# A minibinder against an Rrf2 family transcriptional regulator

The binder covered a largely helical, hydrophobic surface of an Rrf2 family transcriptional regulator from Chitinophagaceae. The surface joined the target's N-terminus to helices and loops near its other end, with histidines and a few charged residues among the nonpolar ones.

Target sequence: MFFSKSFGYALRGILYIAACREQQAFVQTDSLAAELGVPRHFLGKVLKTLSRQGFLHSSKGQRGGFSVPPSVLERPLIELLAATDGLAIFHTCVLRLRSCDSKQPCPLHPHFSQVQEHIRAILTNNSIGSFLEPDKASLLRSLTVDEIVE

Starting minibinder, 92 residues: DDESEEEARRIMSVLSELLRLMKELEGDGENPEEYFELFILLRRGMDIYEEIEDPELKRQFREVLEEALERLAKTDSEKFKIALIFFIIFYN

Here is the predicted structure of the unmutated complex.
């Protein structure tokens, strides 16, 4: 689509681990993979990358796993995108159709650029942790599962 | 001809859904689901747009797509931000 699956899993993973902080100091890869419904092998690679880049703290041992440092929740979402995907996506079509790119311009290209800038601004001006706030978390839960809430 | 009529009906169906969603987003359409549906329909609409051969229908379809993209570029709705994050997480 627009961003990699790594970005999606990184964001879901961080938000889930942070939301569990009352119950678990660290979340194991197996538990997270089960919760997210994603392949353990792929998730393990994502979490390792995030840990090396300072988005996660890892701990060894049977009760180990990953935690989210509080300072990470204050970082803008665009930094997480940079870590998983890089930022080259903002020099291409963000709402990309299979046949639409900068080398085959269509009448819609200027409108893509405006949406691209708007999305970049959202990722720059909103922190990773802002989506744990009660009103935003409630809205995210209303979109998860196969049932429409409210 | 029959093929042209069938294609026009499919195109008009997508166009009608886009117009419906944009109208809902103007009123009390505060649900992030409506923005999410708009993202999905825009993806479909751009694929369909390239296949339209009738110049007048192509122009009409393009104008609706331009309006939808312009609204996405200008909206600062909190619900739009949530729908975007949901789209990144589940449907990227």
């Amino acid at each position: 689509m627009f961003f990699s699956k790594s970005f999606g899993y990184a964001l879901r993973g961080i938000l889930y681990i942070a939301a569990c902080r009352e119950q678990q100091a660290f979340v194991q890869t197996d538990s997270l993979a089960a919760e997210l419904g994603v392949p353990r092998h792929f998730l393990g690679k994502v979490l390792k990358t995030l840990s090396r880049q300072g988005f996660l703290h890892s701990s060894k041992g049977q009760r180990g796993g990953f935690s989210v440092p509080p300072s990470v929740l204050e970082r803008p979402l665009i930094e997480l995108l940079a870590a998983t995907d890089g930022l080259a996506i903002f020099h291409t079509c963000v709402l990309r159709l299979r046949s639409c790119d900068s080398k085959q311009p269509c009448p819609l290209h200027p409108h893509f650029s405006q949406v691209q800038e708007h999305i970049r601004a959202i990722l720059t001006n909103n922190s990773i942790g802002s989506f744990l706030e009660p009103d935003k978390a409630s809205l995210l839960r209303s979109l998860t599962v196969d049932e429409i809430v409210e | 001809d029959d093929e042209s009529e069938e294609e026009a009906r499919r195109i008009m169906s997508v166009l009608s859904e886009l117009l419906r969603l944009m109208k809902e987003l103007e009123g009390d359409g505060e649900n992030p689901e409506e923005y999410f549906e708009l993202f999905i329909l825009l993806r479909r609409g751009m694929d369909i747009y390239e296949e339209i051969e009738d110049p007048e229908l192509k122009r009409q379809f393009r104008e609706v797509l331009e309006e939808a993209l312009e609204r996405l570029a200008k909206t600062d709705s909190e619900k739009f931000k949530i729908a975007l994050i949901f789209f990144i997480i589940f449907y990227n």

All structures and effects on binding described here were computed by a predictive model, and none was measured.

At the start, binder helix 3 ran along the target from P107 to H118. Helix 4 lay across target residues including F3, L11, I122 and F131, and helix 2 added contacts alongside. Each design was made from, and compared with, the best one so far, called the working design. Residues belong to the binder unless identified as the target's.

## Helix 4 and its surroundings

The first design changed L to V at position 65 and I to T at position 82, and predicted binding was greatly reduced. L65 had rested against target L108, while I82 had sat among target F131, K136, L139 and L140. Valine is shorter than leucine and threonine more polar than isoleucine, so either could have weakened a nonpolar contact. The variant could not be placed reliably on the target, leaving its new contacts unknown.

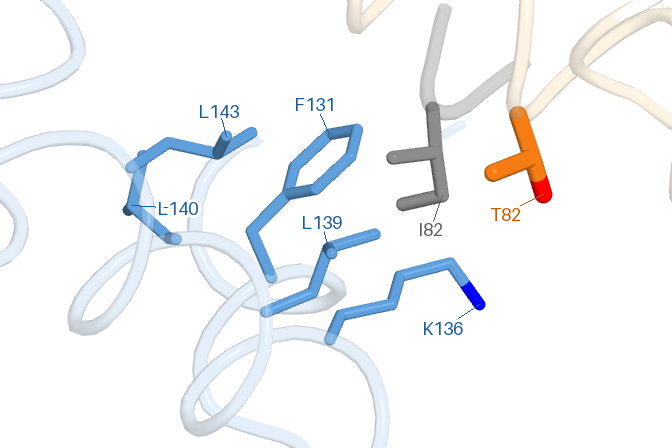
I to T at position 82, with the old side chain in gray, the new one in orange, and target F131, K136, L139, L140 and L143 in blue. These views use one predicted model apiece and draw its polar contacts as dashes; the text goes by what most predictions agree on, which may be fewer bonds.

The next design combined Y to R at position 49, E to Q at position 66, F to L at position 80 and I to K at position 88. Predicted affinity fell steeply. Y49 and E66 had met target L108 and H111 respectively, F80 had covered target H118 and I122, and I88 had touched target F3 and F7. A charged lysine beside those phenylalanines was a plausible liability, but no dependable binding mode emerged to confirm it.

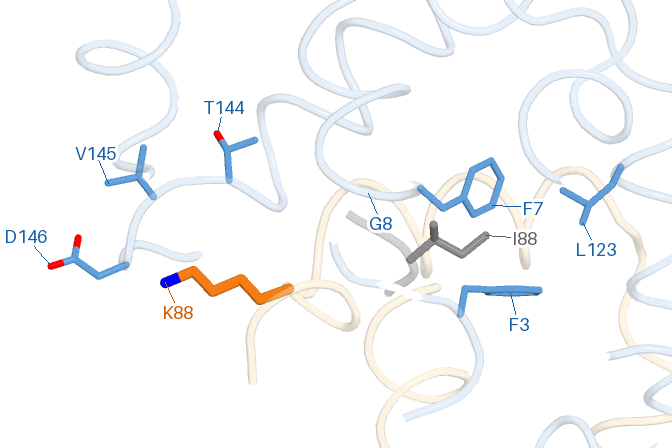
I to K at position 88, laid onto the earlier design's pose, near target F3, F7, G8 and L123.

Changing D to Y at position 47, T to Q at position 75, K to R at position 81 and N to V at position 92 was predicted to be very harmful. D47 had only grazed target L97, the T75 backbone had hydrogen-bonded to target H118, and K81 had leaned on target I122. N92 had touched target F3 and hydrogen-bonded to the backbone of target S4, which a valine side chain cannot do. That loss may have contributed, although the new complex was too uncertain to interpret.

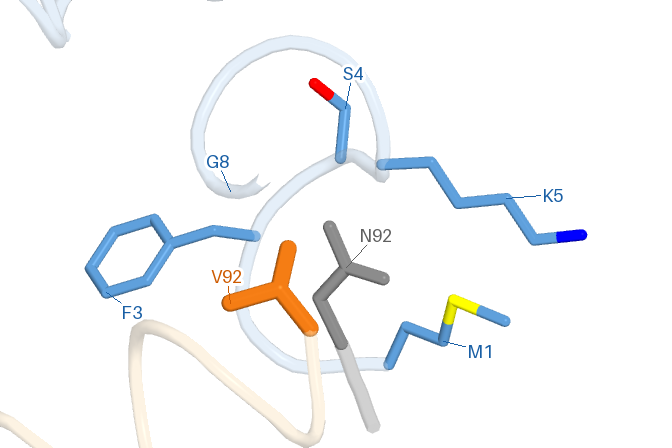
N to V at position 92, with target M1, F3, S4, K5 and G8.

With E to R at position 33, L to R at position 42, I to M at position 82 and F to M at position 90, predicted binding was much reduced. E33 had been at the margin of target L143, I82 in the patch around target F131, and F90 against target R12. L42 had no consistent target contact, so a charge there might have disturbed the binder's own fold. No trustworthy placement was obtained, and the cause remained open.

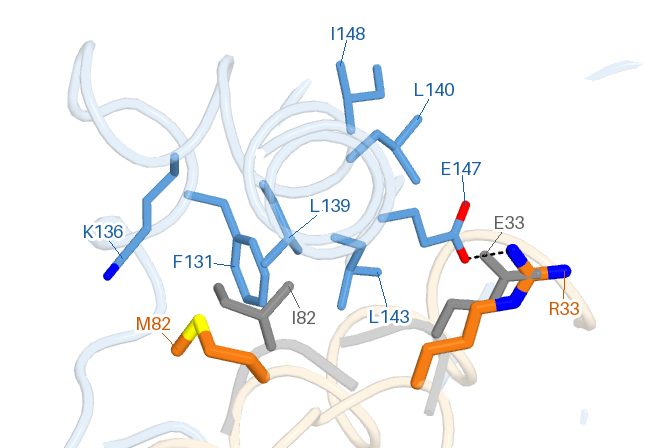
I to M at position 82 and E to R at position 33, with target F131, K136, L139, L140, L143 and E147.

A design with F to S at position 39 and F to M at position 80 showed a large fall in predicted affinity. It removed the ring that had lain on target H118 and I122, along with another, F39, that had no steady partner on the target. Both interface and internal packing may have suffered, but the binder's position was left unresolved.

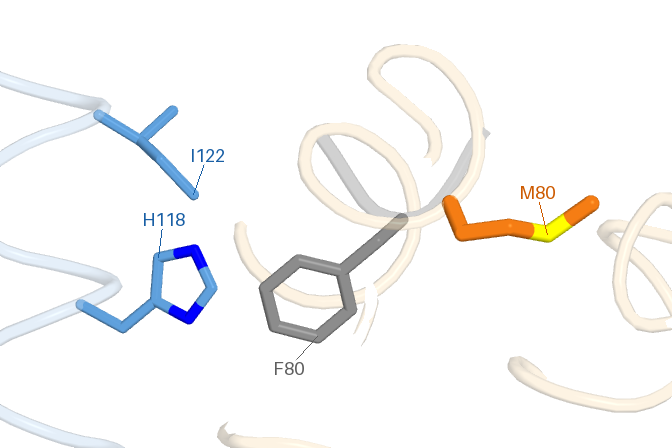
F to M at position 80, with target H118 and I122.

Pairing F to Q at position 39 with Y to R at position 91 was predicted to be strongly harmful. Neither original residue had consistently touched the target and the variant had no reliable placement, so contacts did not explain the result. The aromatic rings may have supported the binder's fold. The starting sequence remained the working design.

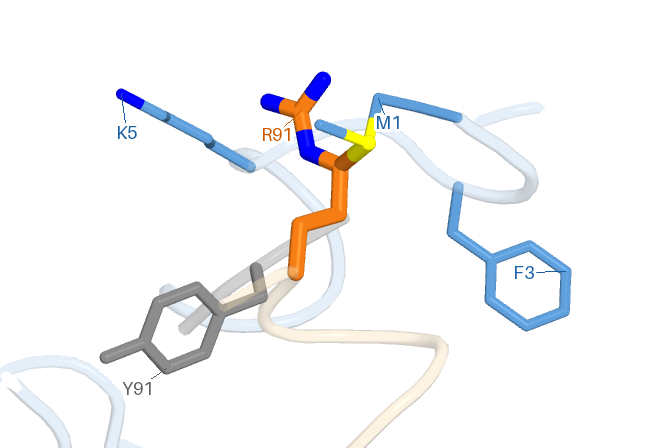
Y to R at position 91, with target M1, F3 and K5.

## Helix 3 and the adjoining helices

Substituting Y to F at position 49 and E to F at position 66 reduced predicted binding. F49 still met target L108, and F66 extended the old contact with target H111 to target P107 and L108. F36 and F86 also reached target I148. These gains did not account for the decline, which might have reflected the missing hydroxyl at position 49 or the bulky ring at position 66.

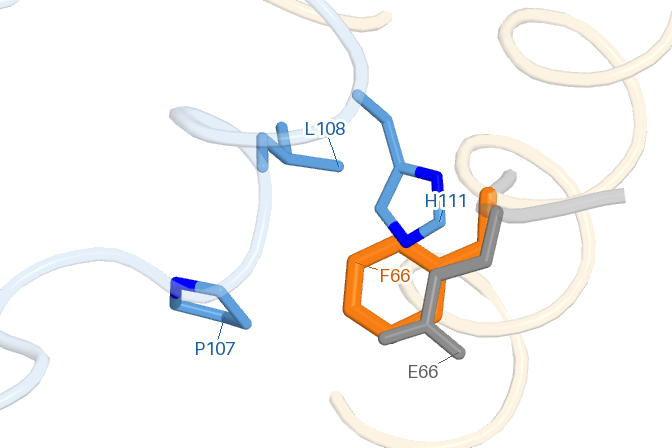
E to F at position 66, with target P107, L108 and H111.

The following design carried E to I at position 66 and I to Y at position 82. Predicted affinity rose, and it became the working design. I66 kept target H111 and added target L108, suggesting that a compact nonpolar side chain suited this spot. Y82 retained only target F131 from the patch that isoleucine had covered. Elsewhere, R43 gained target F2 and F80 gained target I119, while the losses included the E78 salt bridge to target K136. Neither substitution could be credited alone.

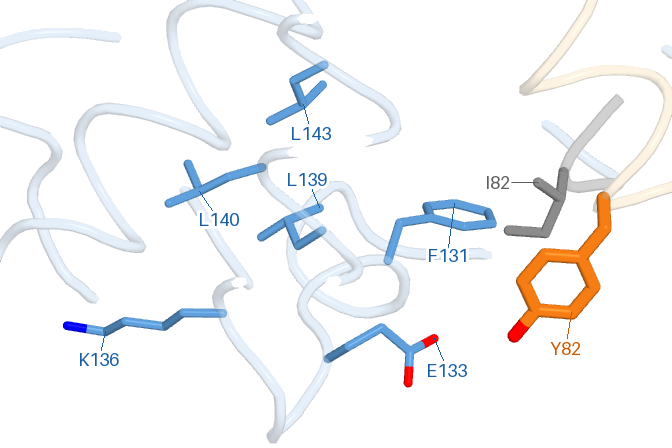
I to Y at position 82, with target F131, E133, K136, L139, L140 and L143.

Introducing L to W at position 69 and F to Y at position 90 was predicted to be harmful. L69 had sat against target H111 and F112, whereas W69 met target V94, F112 and V115. M46 lost target F112 and L65 lost target L108, as if the large indole had displaced its neighbours. Position 90 exchanged target S142 for target R12. Neither substitution was kept.

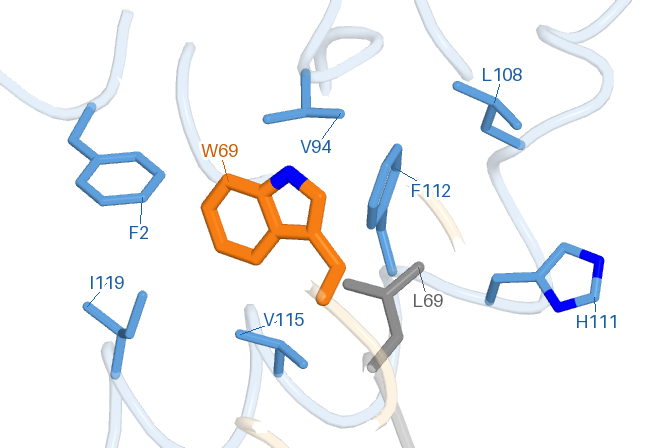
L to W at position 69, with target V94, L108, H111, F112 and V115.

With R to E at position 62 and I to M at position 89, predicted binding improved, and both substitutions were carried forward. Their partners did not change: target P107 for position 62, and target L11 and R12 for position 89. A73 regained target V115, the T75 backbone recovered a hydrogen bond to target H118, and F90 returned to target R12, although F80 lost target I119. Flexible methionine may have let the helices settle better, but the direct contacts offered no clear explanation.

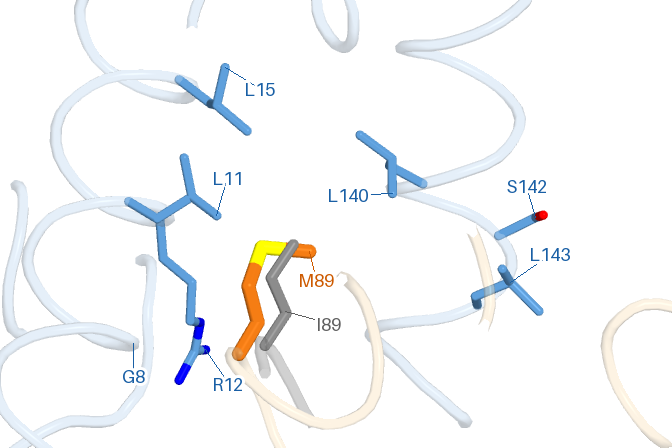
I to M at position 89, with target G8, L11, R12, L15 and L140.

Changing E to Y at position 62 and F to L at position 86 lowered predicted affinity, so the working design stood. Y62 stayed on target P107, hydrogen-bonded to its backbone and reached target L108. L86 kept target L143 and added target L140. However, Y49 shifted from target L108 to target L95, and E70 left target H111. The local gains may have come at the expense of neighbouring contacts.

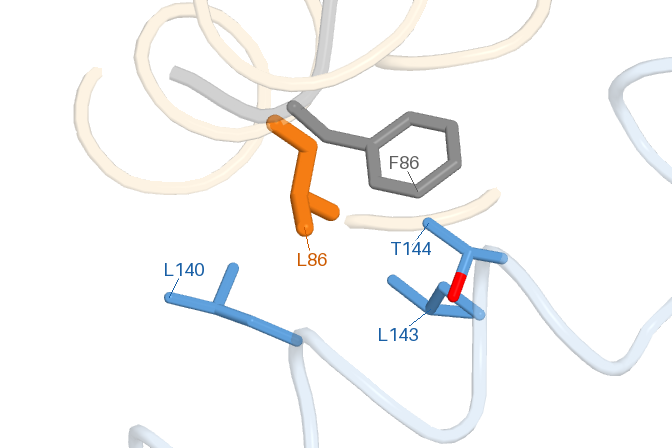
F to L at position 86, with target L140, L143 and T144.

Another design combined E to Q at position 17, E to R at position 33, D to R at position 47 and L to M at position 69. The set was predicted to be helpful and gave the new working design. M69 kept leucine's contacts with target H111, F112 and V115 and added target L108. A long, pliable chain plausibly fitted where rigid tryptophan had not.

R33 rested on target L143, which glutamate had only brushed, and hydrogen-bonded to the backbone of target S142. The same substitution had appeared in an earlier unfavourable design, so its context evidently mattered. Q17 scarcely reached target V149, and R47 had no stable partner. F39 and F80 gained target I119, and S77 replaced T75 in hydrogen bonding to target H118. Positions 33 and 69 were the likeliest contributors, though neither was isolated.

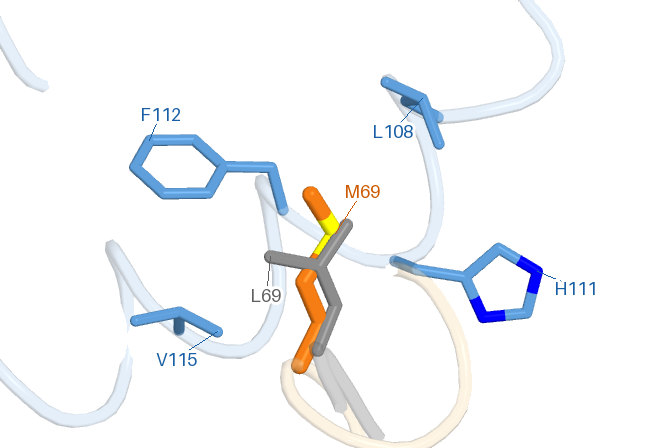
L to M at position 69, with target L108, H111, F112 and V115.

## The interface rim and the patch around target H118

Substituting E to K at position 37 and E to K at position 70 left predicted binding essentially unchanged. E37 had touched target I148, and E70 had hydrogen-bonded to target H111. The lysines made only glancing contact, with target E147 and H111 respectively. Tolerance of both charge reversals suggested that these interactions contributed little, and the working design was retained.

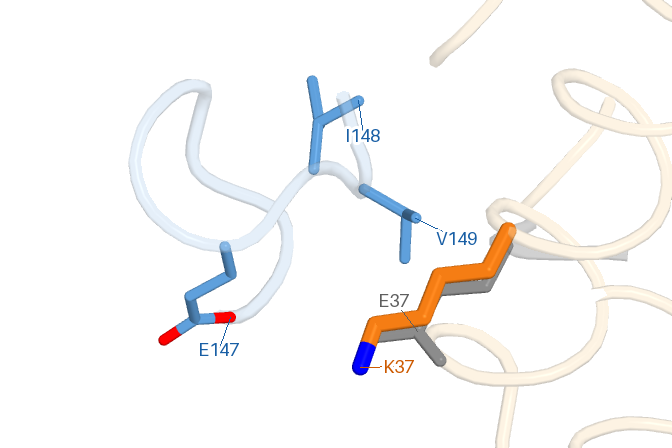
E to K at position 37, with target E147, I148 and V149.

The next design made the substitutions R to D at position 43, M to L at position 69, F to K at position 80 and Y to F at position 82. Predicted affinity fell sharply. K80 hydrogen-bonded to target H118 but gave up phenylalanine's contacts with target I119 and I122. L69 no longer reached target L108. Y82 had by then spread over target F131, K136 and L139, and F82 kept these and added target L140, but lost a hydrogen bond to target K136. Position 43 remained marginal, near target M1. Uncovering the target isoleucines was a likely cost among several.

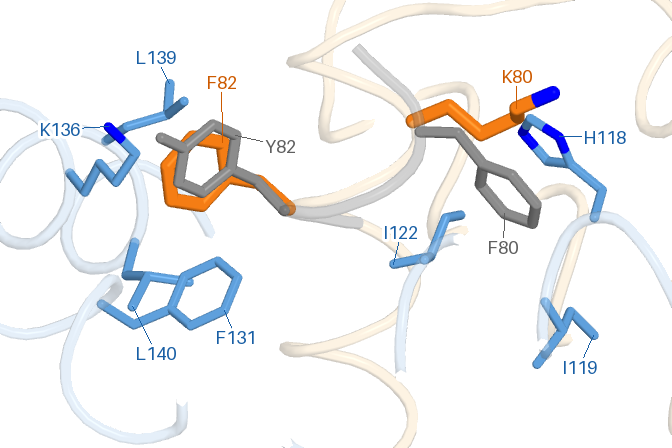
Y to F at position 82 and F to K at position 80, with target H118, I119, I122, F131, K136, L139 and L140.

Combining Y to W at position 49 with A to V at position 73 was predicted to be harmful. W49 kept target L97 and L108 and added target P107. V73 still touched target Q114 and V115, but the backbone hydrogen bonds from positions 72 and 73 to target H118 disappeared. Branched valine may have prevented the close approach that alanine allowed, although tryptophan could have shared the blame.

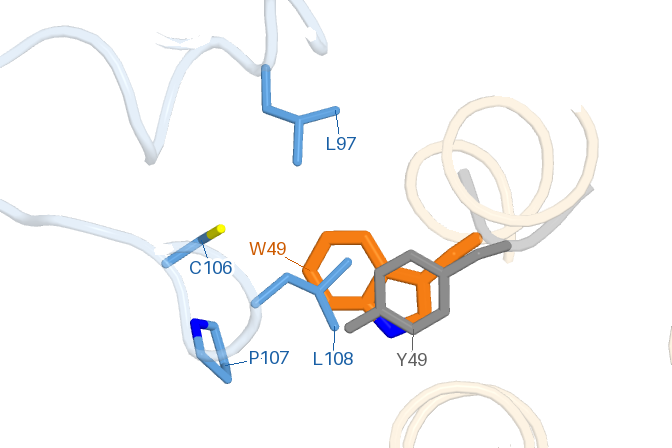
Y to W at position 49, with target L97, C106, P107 and L108.

When Y to W at position 49 was paired with F to K at position 80, predicted binding was greatly reduced. W49 made the same contacts as in the preceding design, and K80 again bonded to target H118 while leaving target I119 and I122. F39 also lost target I119. Because the other W49 design had declined less, lysine was the likelier source of the larger loss. A new hydrogen bond apparently did not replace the nonpolar contact.

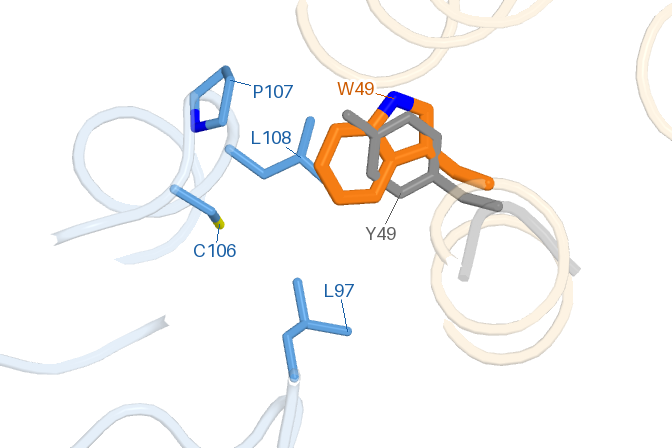
Y to W at position 49, shown beside target L97, C106, P107 and L108.

## The interface as a whole

The best design overall was the one that introduced Q17, R33, R47 and M69, having inherited E62, I66, Y82 and M89. Its predicted binding was greatly improved over the start, and its interface was modelled with confidence.

Final sequence: DDESEEEARRIMSVLSQLLRLMKELEGDGENPREYFELFILLRRGMRIYEEIEDPELKRQFEEVLIEAMERLAKTDSEKFKYALIFFIMFYN

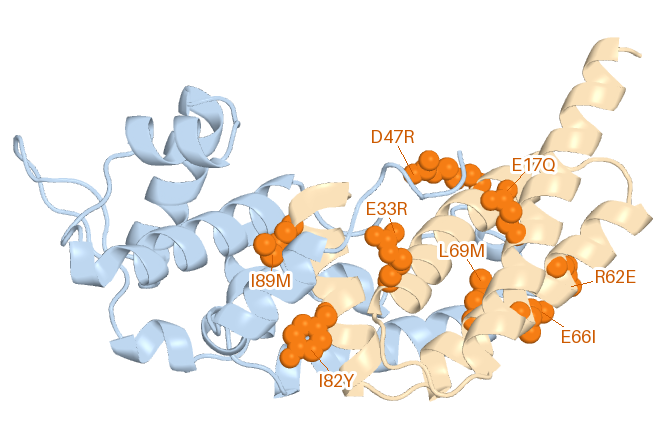
The whole final complex, with the target in pale blue, the binder in pale orange, and side chains that differ from the start as orange spheres.

The predictions favored a broad nonpolar face on helices 3 and 4, with side chains sized to each site. On helix 3, that meant compact isoleucine at position 66 and flexible methionine at position 69, together covering target L108, H111, F112 and V115. A small residue at position 73 went with backbone hydrogen bonding to target H118.

On helix 4, they favored phenylalanine at position 80 over target H118, I119 and I122, and every design that replaced it fared far worse. They also favored tyrosine at position 82, offering a ring to target F131 and a hydrogen bond to target K136, and nonpolar I88 and M89 against target F3, F7 and L11. At the edges, R33 and N92 supplied hydrogen bonds to the target backbone, while charge reversal at positions 37 and 70 was predicted to be harmless.

The predictions disfavored designs with lysine at position 80 or 88, large rings at position 62, 66 or 69, polar replacements for F39, or any tested replacement for Y49. Because substitutions always came in groups, these preferences remained inferences. Added bulk often made new contacts yet lowered predicted affinity, so the favored side chain was generally one that covered its nonpolar patch without displacing its neighbours.